# Mutating a nanobody against a glutaredoxin

The starting design is a 119-residue nanobody modelled against a glutaredoxin from Thermoactinomycetaceae, where it lies across a helical stretch and the neighbouring strands.

Target sequence: MNNQQVTLLTHPGCFGGRRARNYLKNQRIPFEEIHWSEIPSEFRNKLNSLVVVSPTILVGNRVLRGFDSDQFQQVYHQQVKDE

Starting nanobody: QVKLEESGGGLVQAGRSLRLSCAASEHLSRFFLIGWFRQAPGKERESVAVISLVEDETSYADSVKGRFTISRDNAKKTLYLQMNSLKPEDTAVYYCAAFLLRRGVRVSWGQGTQVTVSS

This is the structural model for those sequences.
Amino acid sequence: MNNQQVTLLTHPGCFGGRRARNYLKNQRIPFEEIHWSEIPSEFRNKLNSLVVVSPTILVGNRVLRGFDSDQFQQVYHQQVKDE
Amino acid sequence: QVKLEESGGGLVQAGRSLRLSCAASEHLSRFFLIGWFRQAPGKERESVAVISLVEDETSYADSVKGRFTISRDNAKKTLYLQMNSLKPEDTAVYYCAAFLLRRGVRVSWGQGTQVTVSS
């Protein structure tokens, strides 16, 4: 059973973010979306992964930079053992 | 509820070193971001050093680069800040804070530990 939580972090106007959102909706995969502006200001702009690459996709404890549907499928549907 | 407890502060002469510790009630791998912040009297709280525990990416305030190092010990559920070449302007209350990307928890703050650097 796939219990992995999916979280989508996006910047405003991010084309890849829209693609990822549409993909997750079409696949009926539950996800939580957090916009970059919702990250507490104390942490925002402090890390390259939050500034340079959008979207950031969390799948369990794995972090995917940018959206590639093949990469996402490999991570989401592979056997996952949460540590 | 996540609990964070800082320790290691104190009074120290300029040029010397201190190491701060932040003990967490949960495994550090559960936090998306965790870091050290400080607030001097009459000043706004500022970020000192932040680490992504998913990717081990770090970020430092310009004023501490090359002098401070953030690190962690997952087995002890502890985050560290090594502070070298301390200056009087480093005097502040230092806080540990963790950011979770999970429902119901956003940011947890520790109580703070005082660092005072005398000239």
């Amino acid at each position: 059973m796939n219990n992995q939580q999916v979280t989508l972090l996006t910047h405003p106007g991010c084309f890849g973010g829209r693609r990822a959102r549409n993909y997750l909706k079409n696949q009926r995969i539950p996800f939580e979306e957090i916009h970059w502006s919702e990250i507490p200001s104390e942490f925002r702009n402090k890390l390259n992964s939050l500034v340079v690459v959008s979207p950031t996709i969390l799948v369990g404890n794995r972090v995917l930079r940018g959206f590639d549907s093949d990469q996402f499928q490999q991570v989401y549907h592979q056997q996952v053992k949460d540590e | 509820q996540v609990k964070l407890e800082e320790s290691g502060g104190g009074l120290v002469q300029a040029g010397r070193s201190l190491r701060l510790s932040c003990a967490a009630s949960e495994h550090l791998s559960r936090f998306f971001l965790i870091g050290w912040f400080r607030q001097a009297p009459g000043k706004e709280r500022e970020s000192v050093a932040v680490i992504s525990l998913v990717e081990d990416e770090t970020s430092y305030a310009d004023s501490v680069k090359g002098r401070f190092t953030i690190s962690r010990d997952n087995a002890k559920k502890t985050l560290y800040l090594q502070m070298n070449s301390l200056k009087p302007e480093d005097t502040a209350v230092y806080y540990c804070a963790a950011f979770l990307l999970r429902r119901g928890v956003r940011v947890s703050w520790g109580q703070g530990t005082q660092v005072t650097v005398s000239s």

Residues are numbered sequentially along each chain, not by an antibody scheme. The structures and all effects on binding come from a computational model and its assessment of the interface, not from measurement.

The binder's Leu33, Phe37, Val50, Phe99 and Val107 gather around target Phe43, while its Phe32 and Leu101 cover a hydrophobic patch formed by target Leu9, Ile34, Leu50 and Leu58. In CDR2, Glu55 and Glu57 form salt bridges with target Arg65. Each trial mutates the parent sequence, meaning the best binder so far.

## 1. What does Ile34Phe do in CDR1?

Predicted affinity stays about the same, and the parent sequence is kept. Both side chains only graze target Phe43, so the ring appears to add little. Binder Phe32 loses contact with target Leu58, at no evident cost.

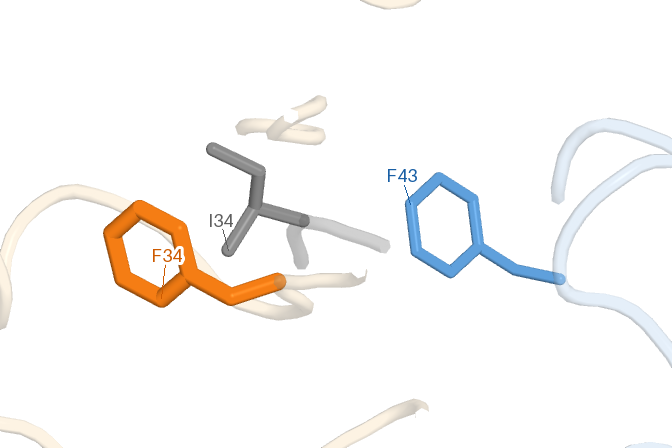
Ile34Phe beside target Phe43, with the old side chain in gray, the new one in orange and the target in blue. Dashes in these pictures mark polar contacts in a single prediction; the text follows the consensus of the predictions, so the two can differ.

## 2. How does Ser59Lys in CDR2 fare?

It is predicted to weaken binding. The serine rests against target Lys46 and hydrogen-bonds to its backbone. A long, positive side chain may fit poorly beside another lysine, though the variant has no reliable pose to confirm this.

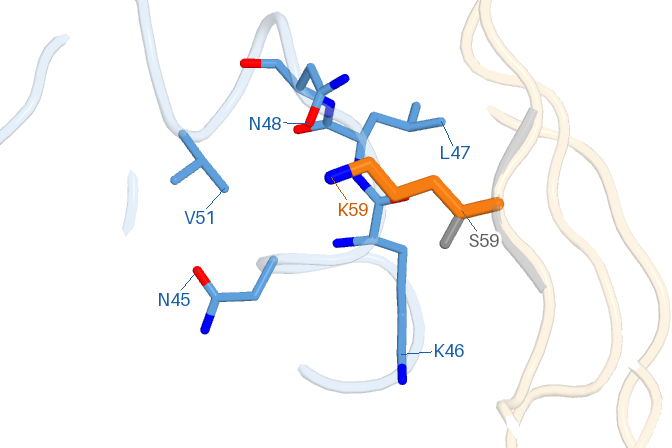
Ser59Lys laid onto the earlier design's pose, near target Lys46, Leu47 and Asn48.

## 3. What follows from Ser52Trp/Leu101Tyr?

The pair scores below the parent sequence. Ser52 in CDR2 only brushes target Leu47, while Leu101 in CDR3 lies against target Ile34 and Leu58. The variant cannot be placed with confidence. Either larger side chain could crowd the interface, but their effects cannot be separated.

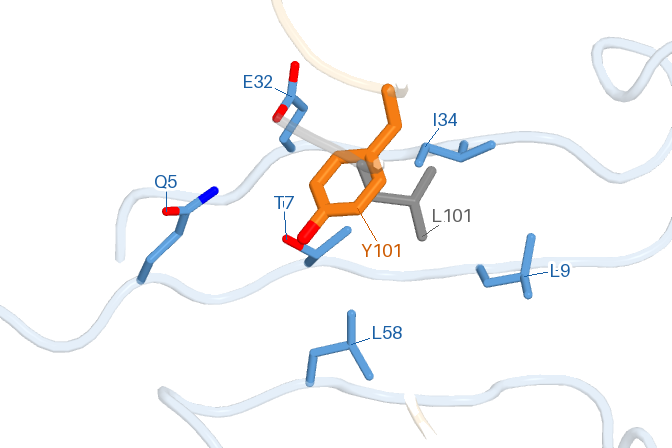
Leu101Tyr among target Thr7, Leu9, Ile34 and Leu58.

## 4. Does Arg102Asn in CDR3 make a difference?

The predicted effect is negative. The arginine has only marginal contact with target Gln5, yet the asparagine variant has no dependable pose. The contacts do not explain this result.

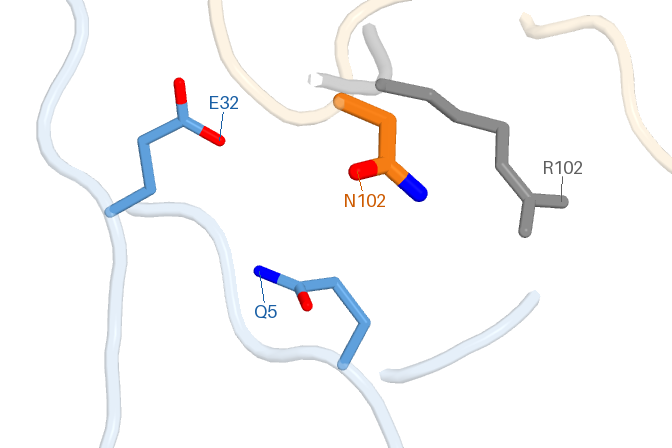
Arg102Asn near target Gln5 and Glu32.

## 5. What happens with Phe99Tyr/Arg102Leu in CDR3?

Predicted affinity decreases. Phe99 sits against target Pro40 and Phe43, a nonpolar setting that may not suit an added hydroxyl, and Arg102 near target Gln5 is again replaced. The variant's placement is uncertain, and either mutation could be responsible.

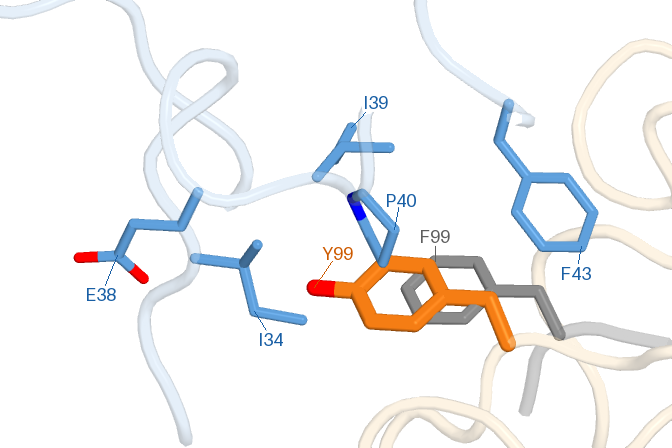
Phe99Tyr beside target Ile39, Pro40 and Phe43.

## 6. How does Glu55Leu/Val105Ala compare?

It is predicted to bind better and becomes the parent sequence. Position 55 in CDR2 gives up its salt bridge with target Arg65, but the leucine meets target Ser49 and Leu50 and hydrogen-bonds to Arg65 through its own backbone. Position 105 in CDR3 has no steady contact before or after. Elsewhere, binder Leu33 reaches target Leu50, and binder Arg103 settles against target Glu32.

Covering nonpolar surface may be worth more here than pairing charges, although this trial isolates neither mutation.

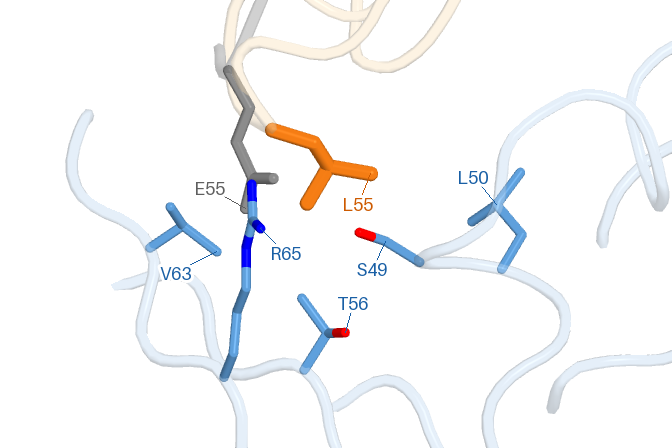
Glu55Leu with target Ser49, Leu50, Val63 and Arg65.

## 7. What is the effect of Arg103Gln in CDR3?

The variant scores far below the parent sequence. Arg103 lies along target Glu32, hydrogen-bonds to it through the binder's backbone, and also bonds to the backbone of target Glu33. Glutamine keeps no steady contact, and binder Val50 and Glu57 both part from target Leu47. Losing this attachment of CDR3 to the target's strand plausibly accounts for the drop.

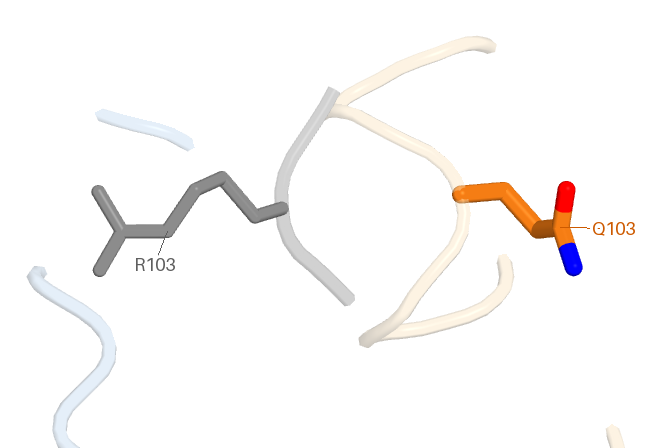
Arg103Gln, with the old binder laid onto the new pose and no target residue close enough to draw.

## 8. Where does Glu57His/Leu101Val lead?

Predicted affinity decreases sharply. Glu57 in CDR2 hydrogen-bonds to target Ser49 and to the backbone at Asn48 and Ser49, whereas histidine merely rests on target Leu50. In CDR3, the shorter valine keeps target Thr7 and Ile34 but no longer reaches Leu9 or Leu58. Binder Phe32 and Leu33 also lose target Leu50. Both polar and hydrophobic contacts suffer, so the loss cannot be assigned to one mutation.

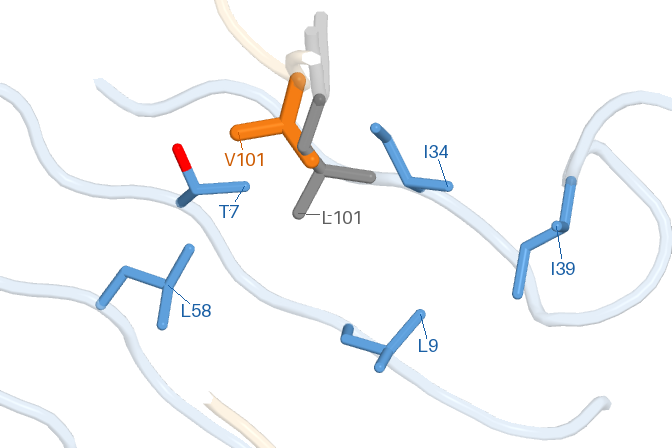
Leu101Val among target Thr7, Leu9, Ile34 and Leu58.

## 9. What does Phe32Ile change in CDR1?

It is predicted to weaken binding greatly. In the parent sequence, the ring spans target Leu9, Ile39 and Leu50, and with isoleucine no trustworthy pose emerges. Hydrophobicity alone seems insufficient, perhaps because a shorter, branched side chain cannot cover the same surface.

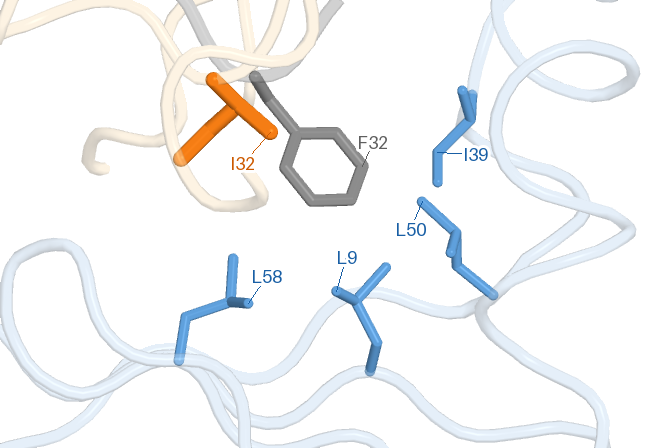
Phe32Ile with target Leu9, Ile39, Leu50 and Leu58.

## 10. How does the design respond to Phe99Leu?

Predicted affinity increases, and the mutation is carried forward. This CDR3 position keeps target Phe43 and exchanges Pro40 for Ile39. Binder Leu55 gains target Val63, and the backbone of binder Gly104 hydrogen-bonds to target Glu32, though some contacts lapse, including that of binder Leu101 with target Thr7. Leucine may fit this spot more easily than a ring while keeping it nonpolar.

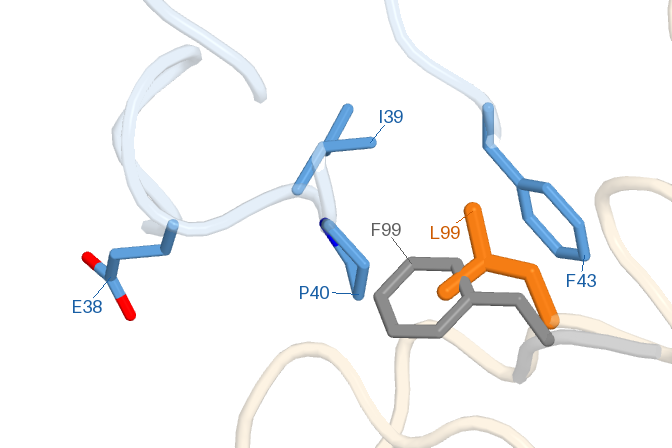
Phe99Leu beside target Glu38, Ile39, Pro40 and Phe43.

## 11. What comes of Phe32Trp?

The predicted effect is strongly negative. Tryptophan keeps target Leu9 and Leu58 and adds Thr56, but binder Phe37 loses target Glu42 and binder Ala97 loses target Phe43. The larger ring may ease the nanobody away from the helix. Together with the isoleucine result, this suggests that the site is closely matched to phenylalanine's size and shape.

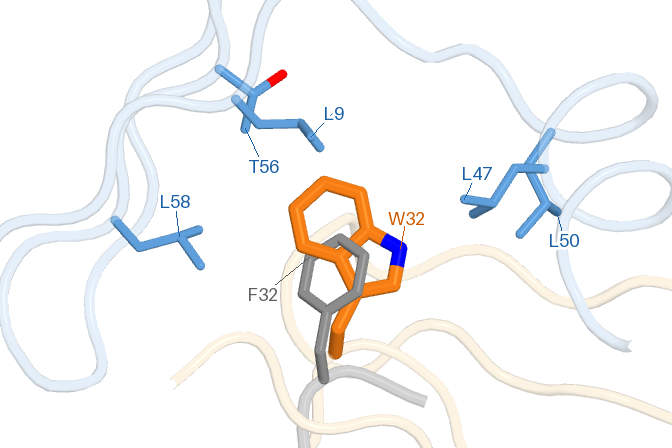
Phe32Trp among target Leu9, Leu50, Thr56 and Leu58.

## 12. Does Leu33Ile in CDR1 matter?

It is predicted to strengthen binding and joins the parent sequence. The side chain stays on target Phe43 and trades Leu47 for Leu50, which binder Val50 now touches as well. Leucine and isoleucine are the same size, so the gain probably reflects shape, with branching nearer the backbone suiting this face of the helix.

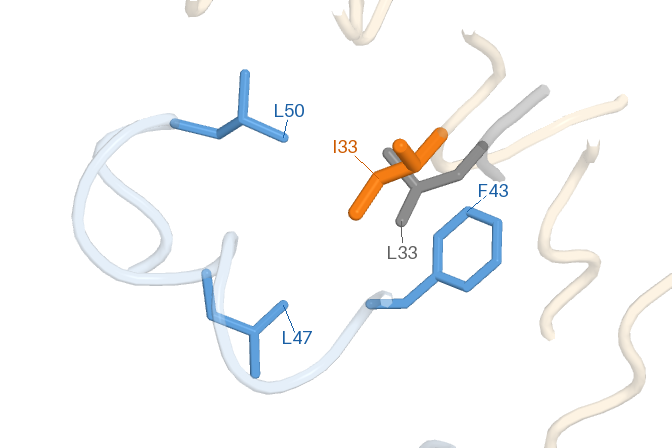
Leu33Ile with target Phe43, Leu47 and Leu50.

## 13. How does Leu55Asp in CDR2 turn out?

The variant is predicted to bind much worse. Leucine lies against target Val63 and Arg65, with a backbone hydrogen bond to the latter. Aspartate replaces all this with a salt bridge to Arg65, and binder Ser59 loses its hydrogen bond to target Ser49. In line with trial 6, nonpolar contact seems to serve this position better than an acid, which is costly to strip of water even beside an arginine.

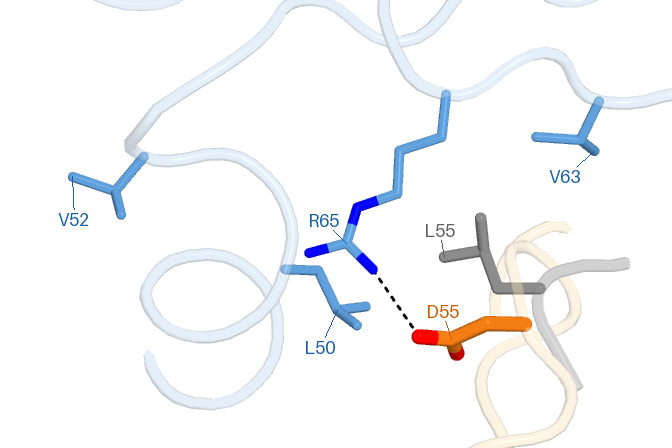
Leu55Asp near target Leu50, Val52, Val63 and Arg65.

## 14. What does Val50Leu do in CDR2?

It scores below the parent sequence. Valine touches target Lys46 and Leu50, but the longer leucine keeps only Lys46. Binder Ile33 moves from target Leu50 to Leu47, and binder Glu57 also loses target Leu50. The extra bulk appears to disturb the fit around that target residue.

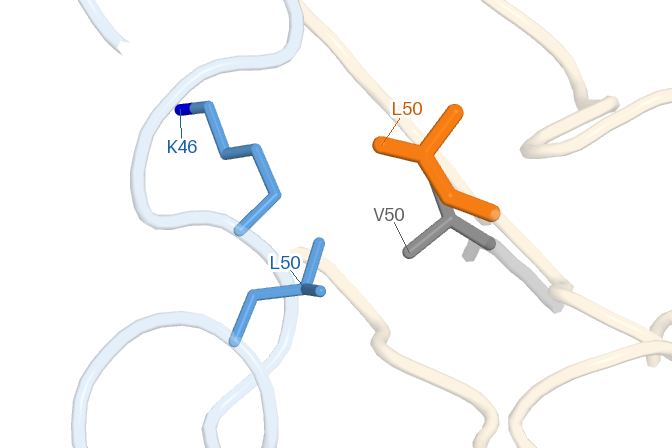
Binder Val50Leu beside target Lys46 and Leu50.

## 15. What is the result of Leu99Tyr?

Predicted affinity decreases steeply. Tyrosine retains target Ile39 and Phe43 and adds Pro40, but the nanobody changes position. Binder Phe32 leaves target Val52 and Thr56 for Leu50, and binder Ile33 swaps target Leu50 for Leu47. The ring seems to be accommodated at the expense of the wider fit, so an added local contact need not be a gain.

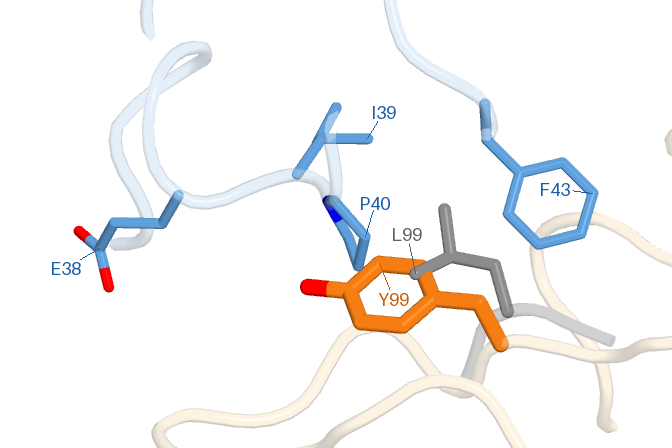
Leu99Tyr with target Glu38, Ile39, Pro40 and Phe43.

## 16. How do Val50Glu/Leu99Trp act together?

They are predicted to weaken binding substantially. Glutamate keeps target Lys46 but trades Leu50 for Phe43, bringing a charge against a nonpolar ring. Tryptophan adds target Pro40 to Ile39 and Phe43, and the binder again shifts. A new salt bridge from binder Arg103 to target Glu38 does not compensate. The result resembles that of tyrosine at position 99, though the glutamate may contribute too.

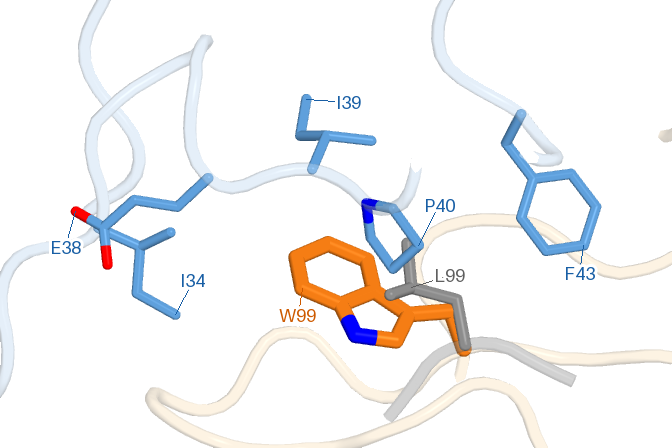
Leu99Trp among target Ile34, Ile39, Pro40 and Phe43.

## 17. What happens with Arg103Tyr?

It scores about level with the parent sequence, which is retained. Arg103 now holds target Glu32 only through a backbone hydrogen bond, and tyrosine makes the same bond. The positive charge appears dispensable in this setting.

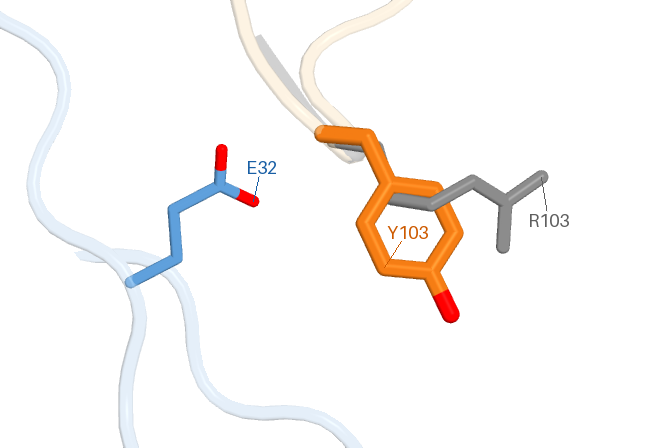
Arg103Tyr beside target Glu32.

## 18. How does Arg103His compare?

The predicted effect is essentially neutral, so arginine stays. Histidine also preserves the backbone hydrogen bond to target Glu32. Across the variants at this position, the outcome seems to follow that bond: tyrosine and histidine keep it, whereas glutamine, tried in an earlier parent sequence, loses it.

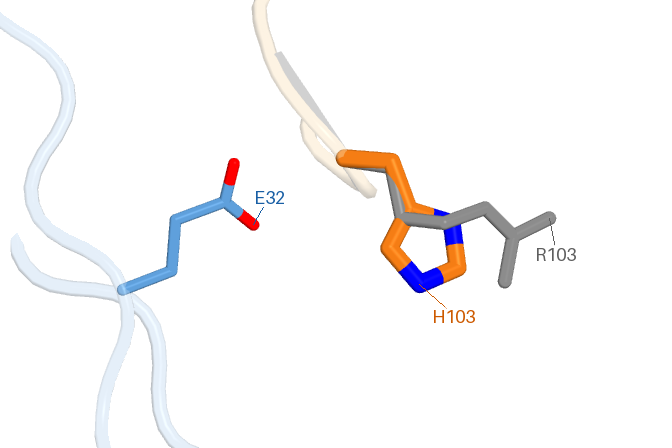
Arg103His beside target Glu32.

## Which design comes out best?

The design from trial 12, carrying Leu33Ile/Glu55Leu/Phe99Leu/Val105Ala, is predicted to bind far better than the start, and its interface is modelled with confidence.

Final nanobody: QVKLEESGGGLVQAGRSLRLSCAASEHLSRFFIIGWFRQAPGKERESVAVISLVLDETSYADSVKGRFTISRDNAKKTLYLQMNSLKPEDTAVYYCAALLLRRGARVSWGQGTQVTVSS

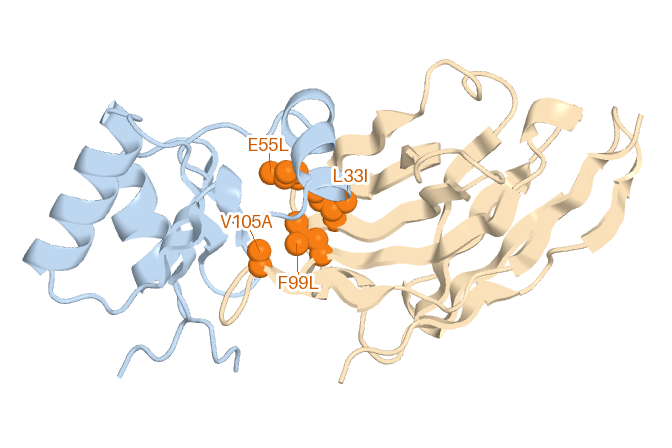
The whole final complex, with the target in pale blue, the binder in pale orange and the side chains that differ from the start as orange spheres.

## What does this target want from a binder?

The predictions favor closely fitted hydrophobic side chains over target Ile39, Phe43 and Leu50 and the adjoining strands. On the binder, that means phenylalanine at 32, isoleucine at 33, valine at 50 and leucine at 99, with Phe37, Ala97 and Val107 completing the surroundings of target Phe43. Leucine is favored at 55, against target Val63 and Arg65, and binder Leu101 covers target Ile34 and Leu58.

Polar contacts border this core. Binder Glu57 pairs with target Arg65, binder Arg45 with target Glu42, and binder Ser59 hydrogen-bonds to target Lys46 and Ser49. The binder's backbone at 103 and 104 holds target Glu32, with arginine, tyrosine or histidine about equally suitable at 103. Keeping binder Arg102 is also favored, for unclear reasons.

The predictions argue against aromatic rings at 99, isoleucine or tryptophan at 32, leucine at 50, an acid at 55, lysine at 59 and glutamine at 103. Replacements at 52, 57 and 101 score worse only as parts of pairs, so the evidence there is weaker. In the core, matching shape appears to count for more than adding bulk.